Biochemist: The target is alpha-ribazole phosphatase from Bacteroidales.

Target sequence: MKITFVRHTTPMVHPGICYGQTDLTLADSFHTEAEQVGSKLQDLSFDAVYSSPLKRCLALAHFCGFNNPIVDNRLMELNFGVWEMCAWDTITDPQLELWFQDWVNEKPTGGESYVELFRRVSYFLNELISKKYHHVCIFTHAGVMRAARVFFTKQPMSSEFDVKLNYGDTLSFDL

Starting binder: MLEDMTAEELYEEAMRLAKRVRAIAGFTDIYEILDAAQRLLSELERRGPPGSGEALSKEELIAIIRRLEELAEELRRQ

Predicted starting complex, target first:
């Protein structure tokens, strides 16, 4: 079984703004970026396609010719709660400092911890593996792709940044 | 200011600031700053807190804090 993850394209948001589950619109570069993603996938055949419900993932899946992906809420980005759409350097919430020290276990106020994200992604992946697909494509977010890397490699969650992910990048695992 | 802090206070501030810069750089995909912050954090962890046999001097800790403050400023300009 092969699983290919696709990170969405650049969202319409200023750099340095915290976002997660906010349903951002597409940036002006969407068509150019989506064409490049499509070219990476064009020679591949998938017997299932999944997507995060967020617009930046669904629009990319549709652009790539997958008009009816299976939508699953467990594929959404980390919920940053009340910090979403704030510049990181402007957040005054006392919880922010605790989260910087241990973002694996601490959660943004009104959001979720990385361990909670990992749990929902792990449930999804265990369920997906039981379906015995040959090759699955999943349109999702960097946080989910890093959680999947932890799931398959058994590396500590604190090392999740060892792999650099750009917008439109693909990441594959052979089981 | 920094020169008035104890070695223990400087170590705790350096650790705090390194973790802050690493977290923001990692979640904003600014990998050059992430790598720099991770190297400084790894050095702090390797040398250990004041009182260990390999501990950083106050001068070394102040230099690390100054570097981390520069990296934090670079993040804000993104």
């Amino acid at each position: 079984m092969k699983i290919t993850f696709v990170r969405h394209t650049t969202p319409m948001v200023h750099p340095g703004i915290c976002y997660g589950q906010t349903d951002l619109t597409l940036a002006d570069s969407f068509h150019t970026e989506a064409e490049q993603v499509g070219s990476k996938l064009q020679d591949l055949s998938f017997d299932a396609v999944y997507s995060s419900p967020l617009k930046r993932c669904l629009a990319l899946a549709h652009f790539c010719g997958f008009n009816n992906p299976i939508v699953d809420n467990r594929l959404m980005e980390l919920n940053f709660g009340v910090w979403e759409m704030c510049a990181w350097d402007t957040i005054t919430d006392p919880q922010l400092e605790l989260w910087f020290q241990d973002w694996v276990n601490e959660k943004p106020t009104g959001g979720e911890s990385y361990v909670e994200l990992f749990r929902r992604v792990s449930y999804f992946l265990n369920e997906l593996i039981s379906k015995k697909y040959h090759h699955v494509c999943i349109f999702t977010h960097a946080g989910v792709m890093r959680a999947a890397r932890v799931f398959f490699t058994k590396q500590p969650m604190s090392s999740e940044f060892d792999v650099k992910l750009n917008y439109g990048d693909t990441l594959s695992f052979d089981l | 200011m920094l020169e008035d802090m104890t070695a223990e206070e400087l170590y705790e501030e350096a650790m705090r600031l390194a973790k802050r810069v690493r977290a923001i750089a990692g979640f904003t995909d600014i990998y050059e700053i992430l790598d720099a912050a991770q190297r400084l954090l790894s050095e702090l962890e390797r040398r250990g807190p004041p009182g260990s046999g390999e501990a950083l001097s106050k001068e070394e800790l102040i230099a690390i804090i100054r570097r981390l403050e520069e990296l934090a400023e670079e993040l804000r300009r993104q």

Structural biologist: All structures and binding outcomes here are computational estimates, and none has been measured.

Biochemist: The first step is Y31Q+R76T. Binder Y31 packs against target K164 and L165 and hydrogen-bonds to R146 and the L165 backbone, while binder R76 touches target D89. Would these mutations be expected to raise or lower binding?

Structural biologist: Lower it, most likely. T76 still touches D89, but Q31 keeps only K164. Losing tyrosine's ring and hydrogen bonds is a plausible cause, though the two mutations aren't separated.

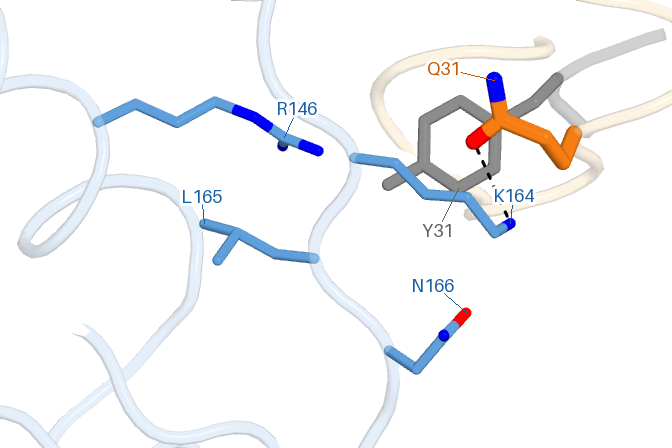
Y31Q beside target R146, K164, L165 and N166, with the old side chain gray, the new one orange and target residues blue. In every panel, a dashed line is a polar contact in that particular model; some don't hold up in repeat predictions, and the text doesn't count them.

Biochemist: I need a binder at least as good as the start. Y31D+A36P replaces that tyrosine again, plus an alanine with no steady target contact. Does it clear that bar?

Structural biologist: No, it is predicted to fall far short. D31 reaches only K164, and P36 makes no lasting contact. Proline may also disrupt helix 2, so either mutation could be responsible.

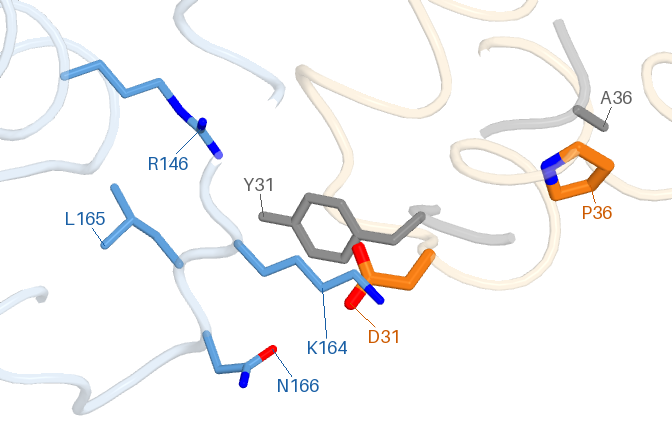
Y31D+A36P, with target R146, K164, L165 and N166.

Biochemist: Binder F27, in helix 1, sits among target F80, W99, W103 and F161. Would F27W strengthen the grip?

Structural biologist: Yes, the prediction is stronger binding, making this the best design so far. W27 trades W103 for L78 and Y114. The larger ring probably fills this mostly aromatic pocket more completely.

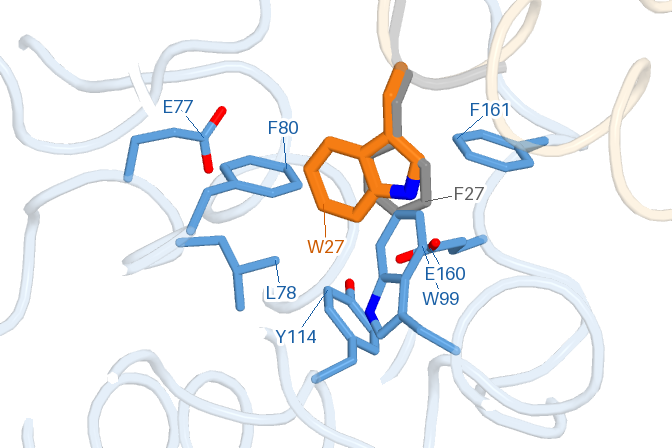
F27W among target L78, F80, W99, Y114 and F161.

Biochemist: Next is G26T+D29P. Binder G26 grazes target R146 and F161, and D29, in the binder's loop, forms salt bridges with target R7 and R146. Is binding tightened or loosened?

Structural biologist: Tightened, by the look of the model, and both mutations carry forward. T26 packs against target W103, its backbone hydrogen-bonding to R146, while P29 rests on target R7 and A142. Added packing and a stiffer loop may outweigh the lost salt bridges.

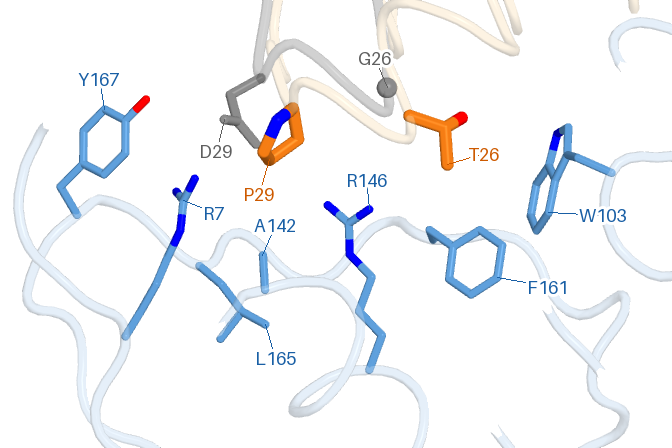
G26T+D29P, with target R7, W103, A142 and R146.

Biochemist: Binder T28 only brushes target R7 and Y19. Should T28L raise or lower binding relative to the best design so far?

Structural biologist: Lower it sharply, the prediction says. L28 reaches target G16, but binder P29 loses target R7 and binder Q38 loses target E160. Leucine may be too bulky here, nudging its neighbours away.

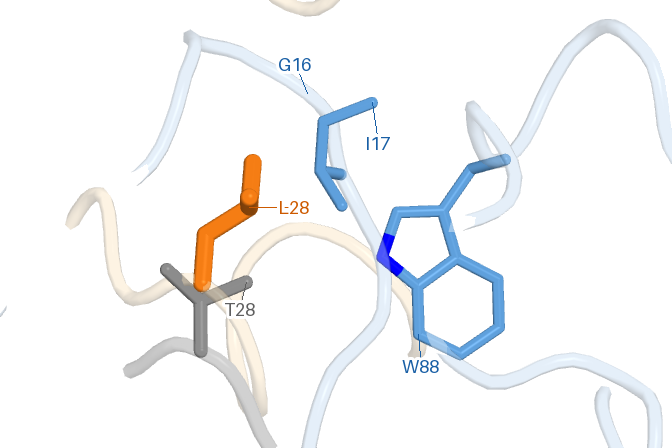
T28L near target G16, I17 and W88.

Biochemist: Consider I24Y+T26V. Binder I24 lies against target W88 and F100, and T26 meets target W103 and R146. Does this variant at least match the best design so far?

Structural biologist: No, its computed binding is far weaker. Y24 keeps only W88, and V26 touches target F161 in place of threonine's partners. Tyrosine may fit poorly where isoleucine nestles, but either mutation could cause the drop.

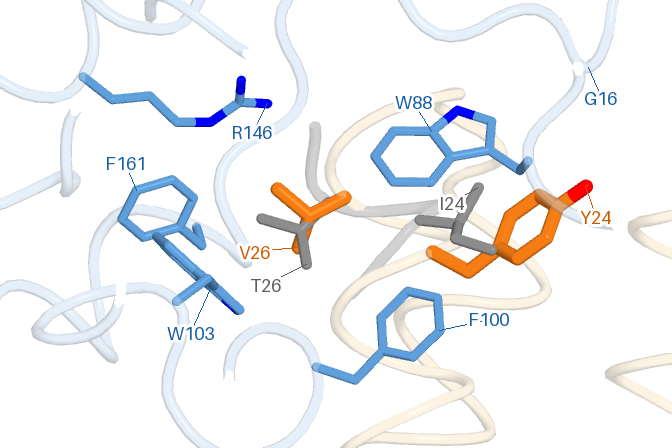
I24Y+T26V, with target W88, F100, W103, R146 and F161.

Biochemist: Binder R22 has no stable target contact, and Q38 touches target E160. Would R22Q+Q38N give a firmer hold?

Structural biologist: Yes, modelled binding improves, and this becomes the best design so far. Q22 hydrogen-bonds to target W103, while N38 keeps E160. The new bond may explain the gain, though neither mutation appears alone.

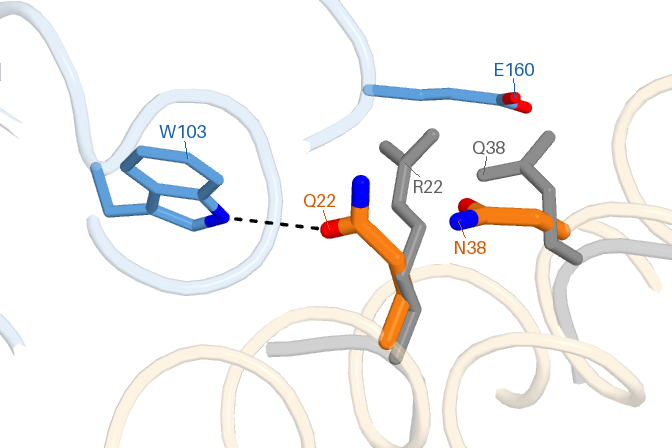
R22Q+Q38N, with target W103 and E160.

Biochemist: Binder W27 now contacts target L78, F80, W99, W103, Y114 and G143. Does the reversal W27F tighten or loosen binding?

Structural biologist: It loosens it in the model. F27 keeps most partners but misses G143, and binder P29 loses target A142. Again, the pocket seems to prefer the larger ring.

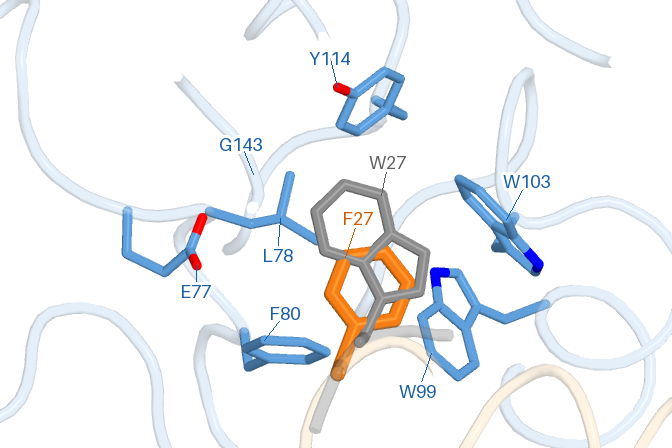
W27F among target L78, F80, W99, W103, Y114 and G143.

Biochemist: Binder T26 rests on target W103, while Y31 packs against target K164 and L165 and bonds to the latter's backbone. Which way would T26I+Y31A move binding?

Structural biologist: Far down, most likely. I26 keeps W103 and adds target F161, but A31 retains only K164. I suspect the missing tyrosine, although isoleucine may contribute.

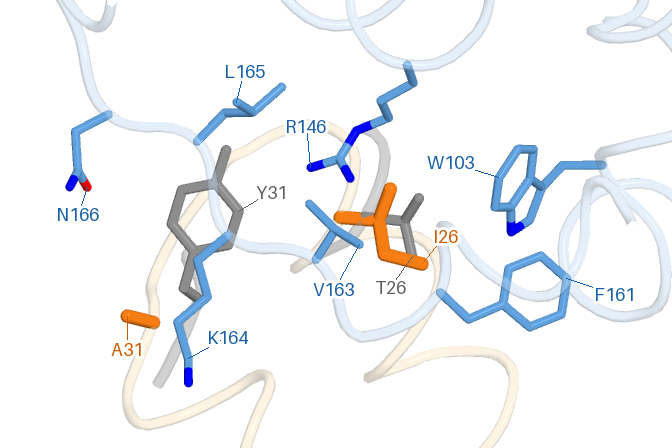
T26I+Y31A, with target W103, F161, K164 and L165.

Biochemist: Binder K19 leans on target Q101. Is K19S at least as good as the best design so far?

Structural biologist: Yes, it roughly matches it in the prediction, but isn't carried forward. S19 scarcely reaches target F100 and Q101, so the lysine's contact probably adds little.

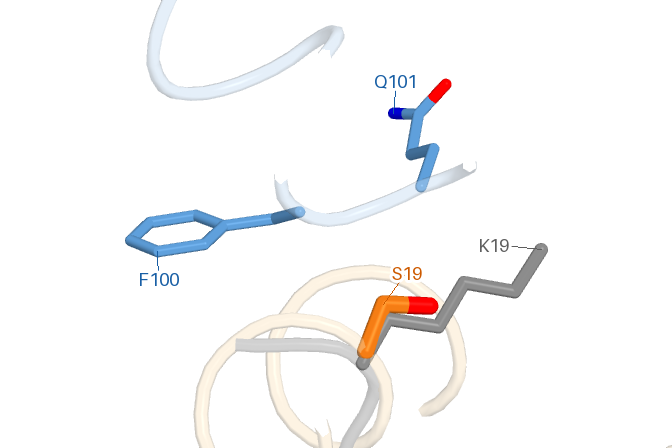
K19S beside target F100 and Q101.

Biochemist: Binder A23 sits against target W99 and F100, and Y31 against target K164 and L165. Would A23M+Y31D strengthen the grip?

Structural biologist: No, the predicted grip is much weaker. The binder shifts, M23 adds target W103 and F161, and D31 only skims target K164 and N166. Binder T26 and W27 both lose W103. Crowding by methionine and loss of tyrosine could each matter.

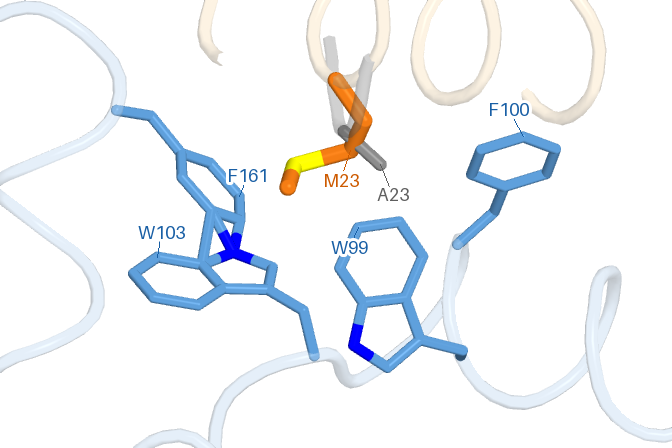
A23M among target W99, F100, W103 and F161.

Biochemist: And with A23L alone, replacing that alanine against target W99 and F100, is binding tighter or looser?

Structural biologist: Much looser, by the computed result. L23 also reaches target W103 and F161, but binder T26 and W27 again lose W103, and binder P29 loses target A142. The extra bulk probably keeps helix 1 from seating properly.

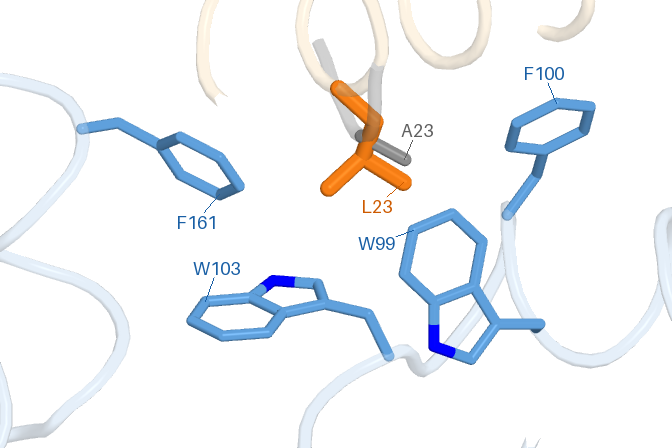
A23L among target W99, F100, W103 and F161.

Biochemist: Y31R alone replaces the binder's tyrosine at target K164 and L165. Would you expect binding to rise or fall?

Structural biologist: To fall a long way. R31 touches only K164, giving up both the L165 packing and the backbone hydrogen bond. Every replacement here loses L165, which suggests tyrosine's ring and hydroxyl suit this spot.

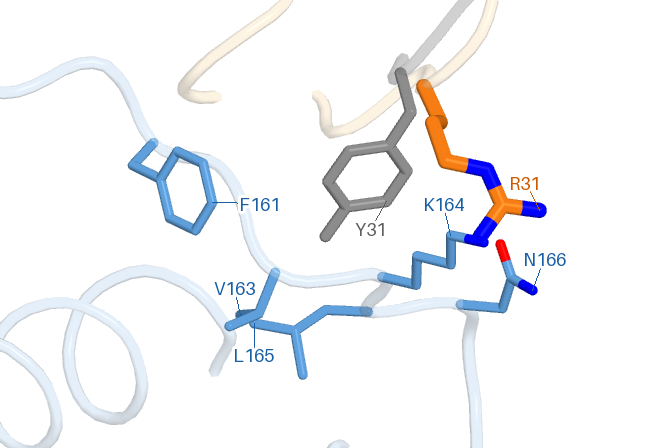
Y31R beside target K164, L165 and N166.

Biochemist: Binder T26 packs against target W103. Does T26W meet the standard of the best design so far?

Structural biologist: No, it is predicted to fall short. W26 keeps W103, adds target Y114, R146, E160 and F161, and hydrogen-bonds to the E160 backbone. Yet binder A23, W27 and P29 lose target W99, G143 and R7, respectively. The big ring apparently gains contacts at its neighbours' expense.

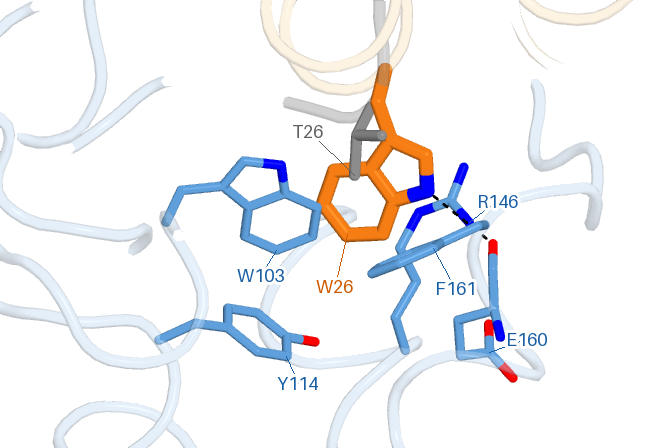
T26W among target W103, Y114, R146, E160 and F161.

Biochemist: Would A23R, replacing the binder's alanine beside target W99 and F100, strengthen the hold?

Structural biologist: No, it greatly weakens modelled binding. R23 adds target W103, F161 and a hydrogen bond to the F100 backbone, but binder T26 loses W103 and binder P29 loses target R7 and A142. Charged and hydrophobic replacements fare alike, so size is the likely problem.

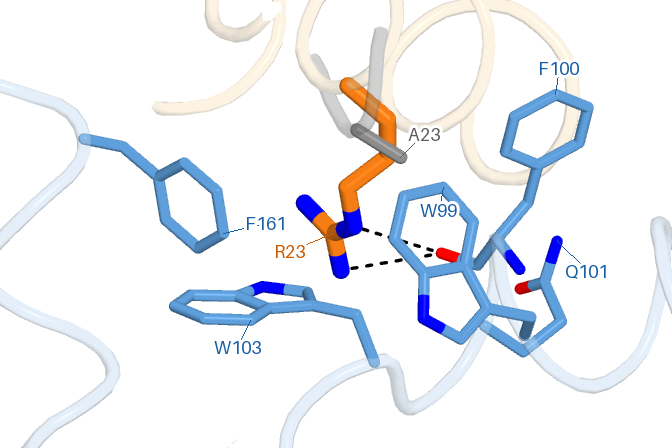
A23R among target W99, F100, W103 and F161.

Biochemist: T26G+W27F changes the binder's threonine on target W103 and its tryptophan in the aromatic pocket. Tightened or loosened?

Structural biologist: Greatly loosened, going by the prediction. G26 merely grazes target R146 and F161, while F27 loses target L78, Y114 and G143 and picks up F161. The drop exceeds that of W27F alone, suggesting threonine helps through packing or by steadying the helix.

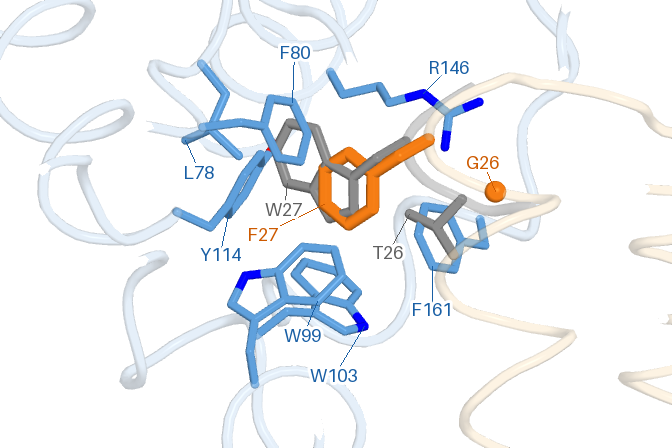
T26G+W27F, with target L78, F80, W99, W103, Y114, R146 and F161.

Biochemist: Binder N38, in helix 2, touches target E160. Is N38Y expected to raise or lower binding?

Structural biologist: Lower it, most likely, so N38 stays. Y38 finds no steady partner, perhaps because its rigid ring cannot settle against E160 as asparagine and glutamine do.

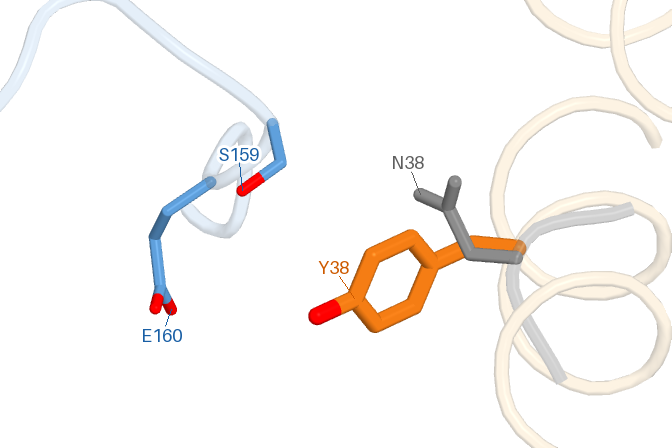
N38Y near target S159 and E160.

Biochemist: Which design is best overall?

Structural biologist: The one carrying R22Q+G26T+F27W+D29P+Q38N. It is predicted to bind far better than the start, with a confidently modelled interface.

Final binder: MLEDMTAEELYEEAMRLAKRVQAIATWTPIYEILDAANRLLSELERRGPPGSGEALSKEELIAIIRRLEELAEELRRQ

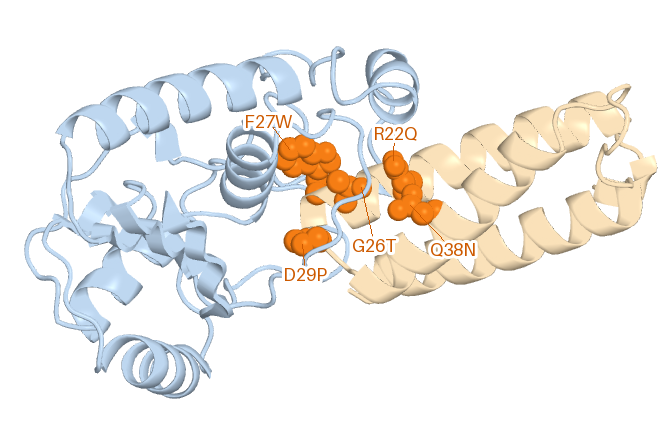
The whole final complex, with the target pale blue, the binder pale orange and side chains that differ from the start as orange spheres.

Biochemist: What does this target want from a binder?

Structural biologist: The predictions favor two anchors: tryptophan at binder position 27, in the pocket lined by target L78, F80, W99, W103 and Y114, and tyrosine at 31, against target K164 and L165. Around them they favor alanine at 23 and threonine at 26 and 28. Binder I24 against target W88 and F100, P29 against target R7 and A142, Q22 bonding to target W103 and N38 beside target E160 also appear to fit, though their separate contributions are uncertain.

Binder R16 and D35 form salt bridges with target E97 and K164, and binder R20 and R76 with target D89, but their value isn't isolated. Position 19 tolerates serine. The predictions argue against replacing either anchor or adding bulk at 23, 26, 28 or 38. Here a larger side chain seems to help only where a pocket has room for it, and elsewhere it tends to cost contacts the binder already makes.